The target is a putative haloalkanoic acid dehalogenase from leotiomyceta (orthologue of AFUA_6G14460).

Target sequence: MSLSSYRLLTFDVYGTLVDWESGIIAALQPSLQKNPANNPTRSQILHAYHVLEKDQQSKTPSMLYHEVLATIHAPLCRDLDLPPPTEQESKAFGESIGFWPAFPDTVAALRRLKKKYKLVVLSNVDKESFAKTNAGSLEGFEFDLVLTAQDIGSYKPDLRNFEYMLSAVKKKFGVEKDQVLQTAQSQFHDHQPAKKVGIKSVWIVRPGAIMGNVEENVFDWKFETLGEMADAVESEAAALSVIMKYGSKQQGSELDTQRRWEELSGELGNALLIVSTETDPGWTGIRPGIGNIILGE

Starting minibinder: GMTTLQLGALLIRLATRALAILDSGDDSPENQAELERLERQMDAVAPQWIQRVEQRRASRASGTSTPLDAADEADDAEVERRR

Every verdict on binding comes from a predicted interface score, and the structures are likewise computed rather than measured.

## Variant 1: G8Y

G8Y, in binder helix 1, is predicted to be deleterious. Gly8 only grazes the target's Leu268 and Ala271, while tyrosine presses against Ala239 and Leu268. The binder shifts, and its Ile12 leaves target Leu268 and Leu272 for Ser235 and Ala239. The ring probably needs more room than this close approach of helices allows. The starting sequence remains the working design.

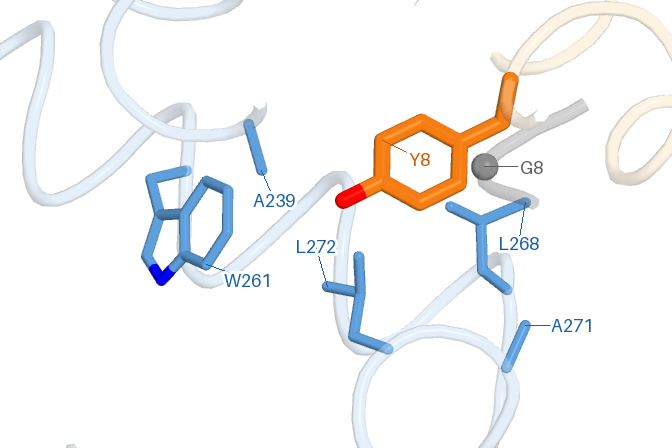
G8Y with the old residue in gray, the new one in orange, and target residues including Ala239, Leu268 and Ala271 in blue. Throughout, dashed lines are the polar contacts of just the one model drawn; the text counts only contacts that most of the models share.

## Variant 2: L5Y

With L5Y, also in helix 1, the design is a far poorer predicted binder. Leu5 nestles among the target's Asn270, Ala271, Ile274 and Trp283. The tyrosine version cannot be placed reliably on the target, so there are no new contacts to interpret. A rigid, hydroxyl-bearing ring may not fit this site, and leucine stays.

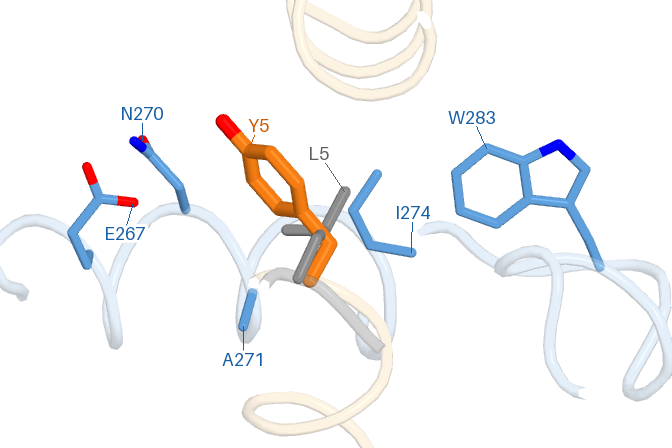
L5Y beside target Asn270, Ala271, Ile274 and Trp283.

## Variant 3: I50M

I50M, in helix 2, underperforms in silico and is dropped. Ile50 rests on target Ile243, whereas methionine lies against Arg260, Trp261 and Leu264 in a shifted pose. Binder Thr16 also loses its hydrogen bond to target Ser235. Both side chains are hydrophobic, so the compact, branched shape of isoleucine may be what helps keep the helices in register.

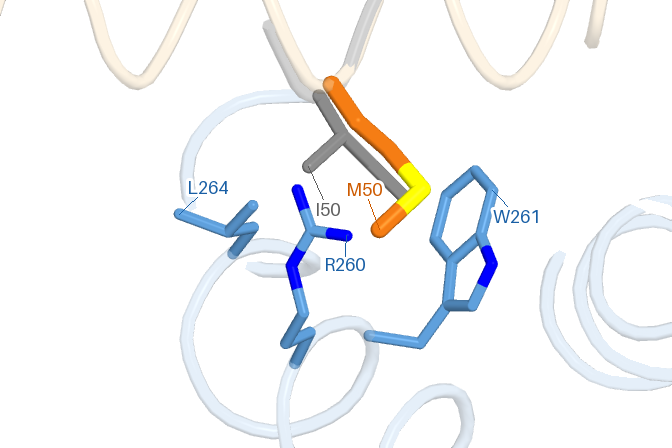
I50M with target Arg260, Trp261 and Leu264, the old binder overlaid on the new pose.

## Variant 4: T4I+A9T+P47M

The combination T4I+A9T+P47M is computed to be favorable and becomes the working design. In helix 1, Ile4 keeps threonine's contact with target Glu267. Ala9 only skims the target, while Thr9 sits firmly against its Ala271, Ile274 and Val275. In helix 2, Met47 meets target Tyr246 as proline does.

Better filling at position 9 is a plausible reason, as is removing a proline from a helix. Because the changes arrive together, none can be given the credit.

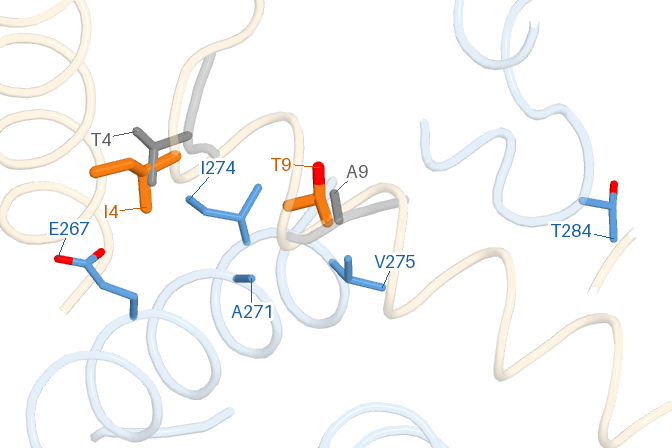
A9T and T4I with target Glu267, Ala271, Ile274 and Val275.

## Variant 5: W49F

W49F, in helix 2, outperforms the working design in silico and is carried forward. Phenylalanine touches the same target residues as tryptophan: Ile243, Leu264, Glu267 and Leu268. The contacts therefore do not explain the gain, though a smaller ring may settle more easily into this largely hydrophobic groove.

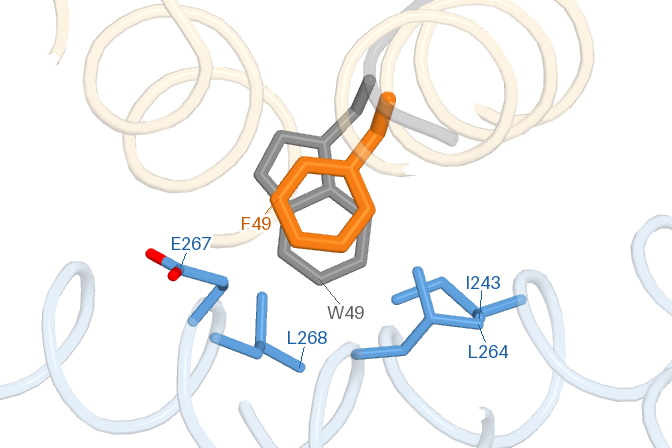
W49F among target Ile243, Leu264, Glu267 and Leu268.

## Variant 6: M42F

By the score, M42F in helix 2 is inferior. Met42 lightly brushes target Ala238 and Val242, and phenylalanine makes fuller contact with Ala239 and Val242. However, the binder moves: its Leu11 loses target Ala239, and its Ala46 loses Val242 and Ile243. The local gain seems to cost packing nearby, so methionine is retained.

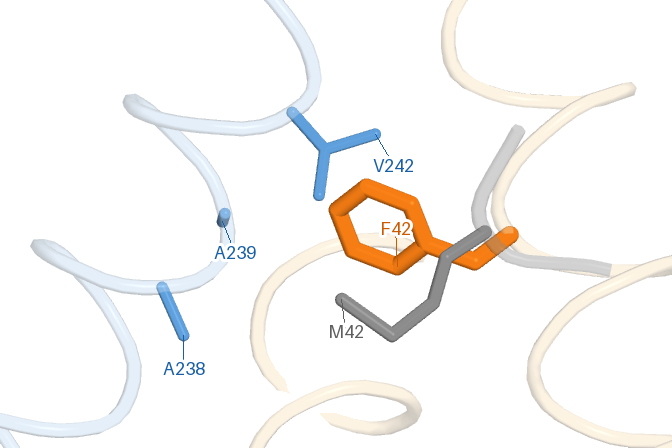
M42F next to target Ala238, Ala239 and Val242.

## Variant 7: S59N

S59N is predicted to be neutral. Neither serine nor asparagine makes lasting contact with the target from this helix 2 position, which probably explains why the polar swap matters so little. The working design keeps Ser59.

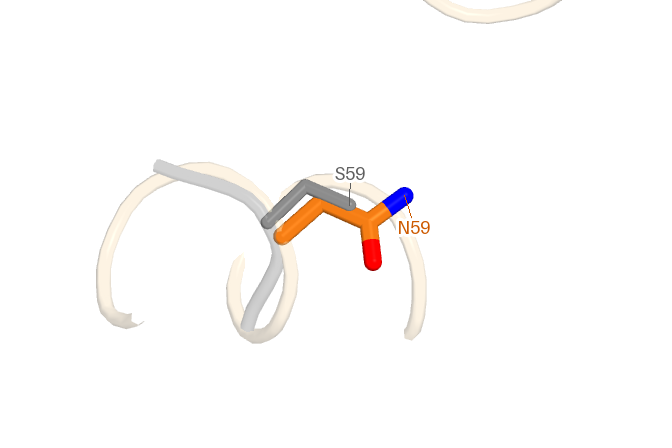
S59N, with no target residue near enough to draw.

## Variant 8: R82K

R82K, in helix 3, scores about level with the working design and is not adopted. Arg82 lies against target Leu273 and Ile274 and hydrogen-bonds to Thr277 and the Ile274 backbone. Lysine keeps only the packing against Ile274, while binder Arg57 gains a salt bridge to target Asp256. Either the lost hydrogen bonds contribute little, or gains elsewhere offset them.

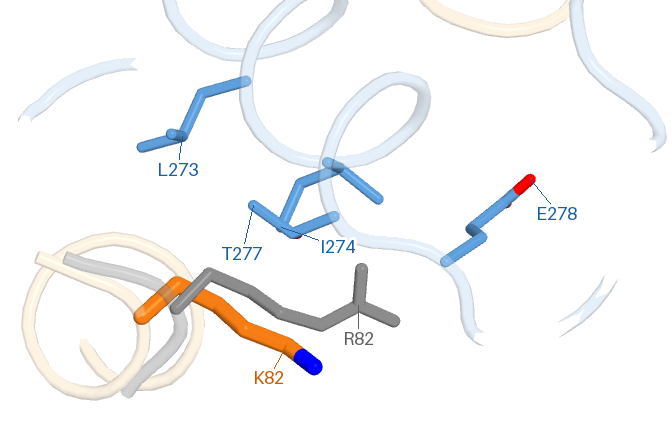
R82K with target Leu273, Ile274, Thr277 and Glu278.

## Variant 9: D43L

D43L, in helix 2, is computed to be strongly unfavorable. Asp43 both leans on target Tyr246 and hydrogen-bonds to it. Leucine's side chain cannot form that bond and contacts target Gln250 instead. The pose shifts, and binder Ala15 and Thr16 lose their hold on target Ser235. This suggests that the aspartate, which is kept, helps position the whole binder.

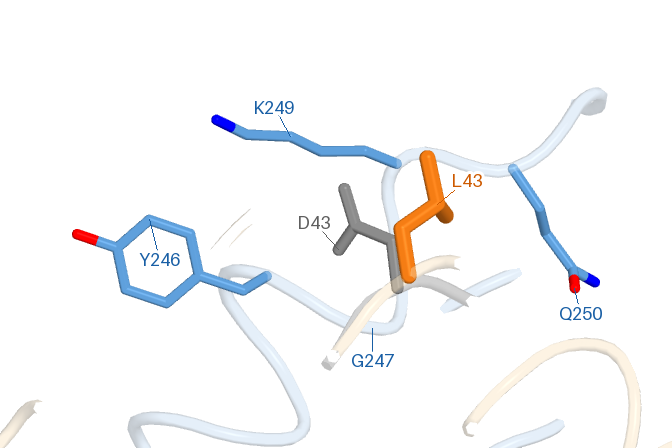
D43L near target Tyr246 and Gln250, the old binder overlaid on the new pose.

## Variant 10: R57H

R57H, in helix 2, gives a better predicted binder. In the working design, Arg57 holds its positive charge close to target Arg260. Histidine is shorter and mostly uncharged at neutral pH, and it makes only glancing contact with target Glu263. Relief of repulsion is thus a likelier reason than new packing. His57 joins the working design.

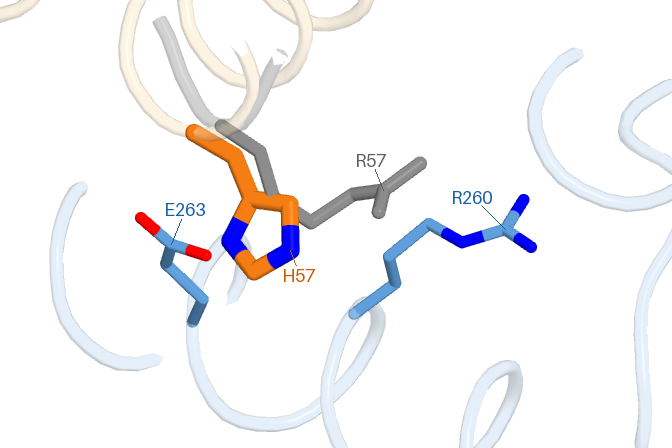
R57H with target Arg260 and Glu263.

## Variant 11: L10F+A15V+L19A

Together, the helix 1 changes L10F+A15V+L19A are predicted to be deleterious. Position 10 trades target Ile294 for Ile286 and Ile290, and Val15 adds target Ala238 and Ala239 to alanine's contact with Ser235. Ala19 gives up leucine's contacts with target Glu234 and Ser235. Lost coverage at position 19 or crowding from the larger residues could be responsible, but the effects cannot be separated. None is kept.

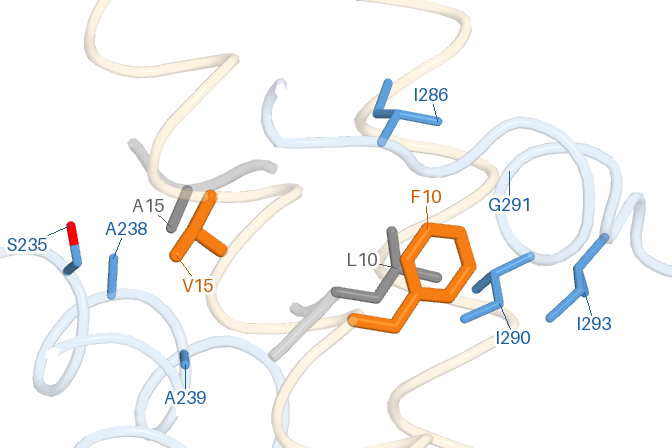
L10F and A15V with target residues including Ser235, Ala238, Ala239, Ile286 and Ile290.

## Variant 12: M47I

In silico, M47I makes no clear difference. Both side chains rest on target Tyr246 from helix 2, so this contact appears to accept either hydrophobic shape. Met47 stays.

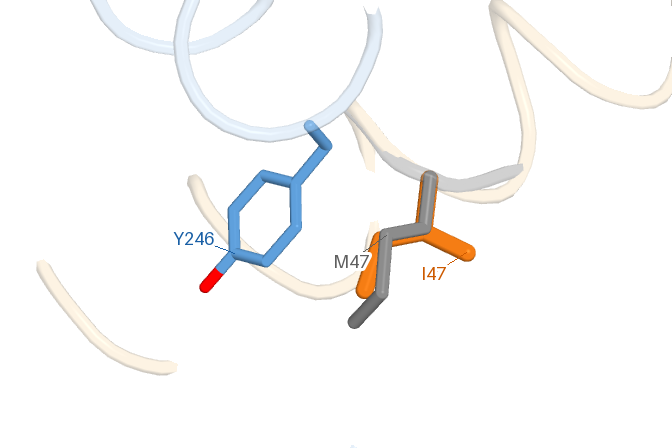
M47I beside target Tyr246.

## Variant 13: D76M

D76M, in helix 3, is computed to be neutral and is set aside. Asp76 sits near the similarly negative target Glu267, while methionine just reaches Glu267 and Asn270. Removing a like charge brings no evident benefit here, perhaps because the repulsion is weak and the replacement adds little packing.

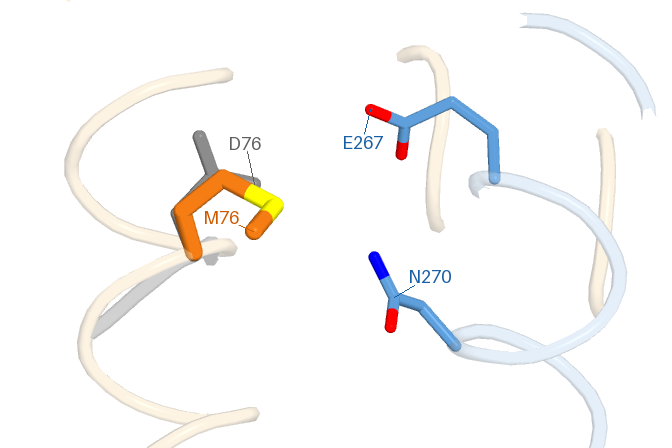
D76M with target Glu267 and Asn270.

## Variant 14: R13L

R13L, in helix 1, is neither superior nor inferior by the score. Arg13 forms a salt bridge with target Glu278 and contacts Trp283, whereas leucine turns to the hydrophobic Ile286 and Ile294. Binder Arg82 picks up a salt bridge to Glu278, so losses and gains may cancel. The working design retains Arg13.

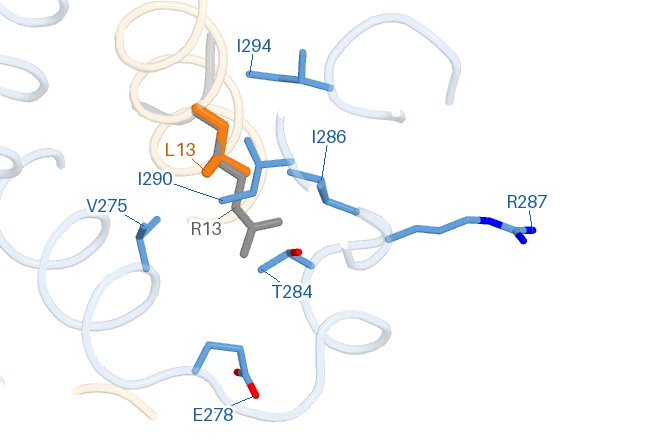
R13L with target residues including Glu278, Ile286 and Ile294.

## Variant 15: F49Y

F49Y, in helix 2, yields a comparable predicted binder. Tyrosine preserves the ring's contacts with target Ile243, Leu264 and Glu267 and adds hydrogen bonds to the backbone of Leu264 and Leu268. These may only repay the cost of taking the hydroxyl out of water. Phe49 remains.

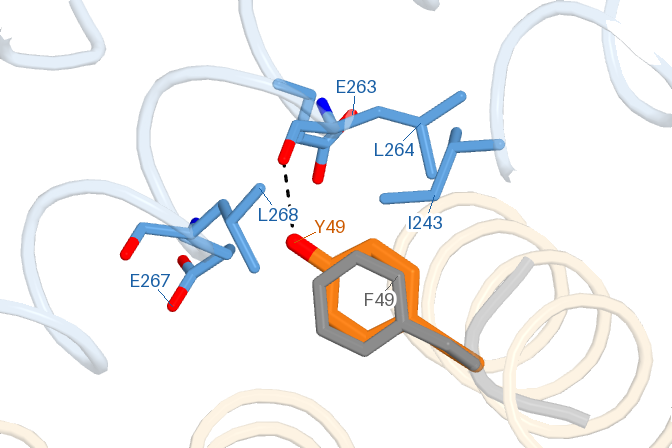
F49Y among target Ile243, Leu264, Glu267 and Leu268.

## The final design and what the predictions favor

The best design overall carries T4I+A9T+P47M+W49F+R57H and is a far better predicted binder than the start, with a confidently modelled interface.

Final sequence: GMTILQLGTLLIRLATRALAILDSGDDSPENQAELERLERQMDAVAMQFIQRVEQRHASRASGTSTPLDAADEADDAEVERRR

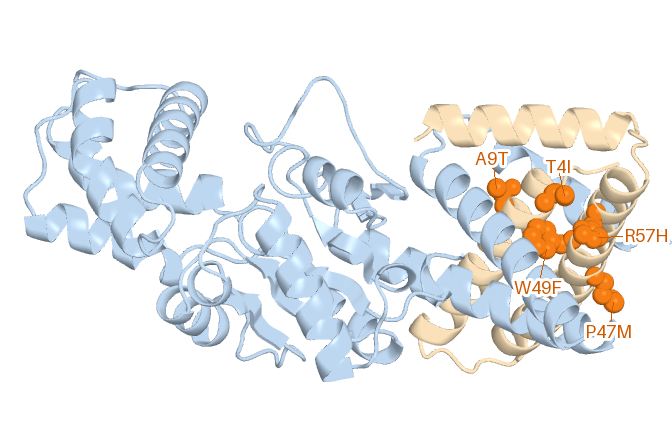
The final complex, with the target in pale blue, the binder in pale orange and side chains that differ from the start as orange spheres.

The predictions favor a closely fitted, mostly hydrophobic core. On binder helix 1, Leu5, Thr9 and Ile12 cover the target helix from Leu268 to Val275. Leucine is preferred to tyrosine at position 5, and glycine to tyrosine at position 8. On helix 2, Phe49 and Ile50 engage target Ile243 and Leu264. Position 49 does best with a single aromatic ring, and position 50 with isoleucine over methionine. Methionine and isoleucine serve about equally at position 47, against target Tyr246.

Around that core, the models favor keeping binder Asp43, which in the final complex hydrogen-bonds to target Tyr246 and forms a salt bridge with Lys245. They also prefer histidine to arginine at position 57, near target Arg260. Binder positions 13, 59, 76 and 82 tolerate the replacements tried.

The changes to avoid, by these predictions, are aromatic bulk at positions 5, 8 and 42 and a hydrophobic replacement for Asp43. Every variant that shifts the pose underperforms in silico, even when the new side chain gains contacts of its own.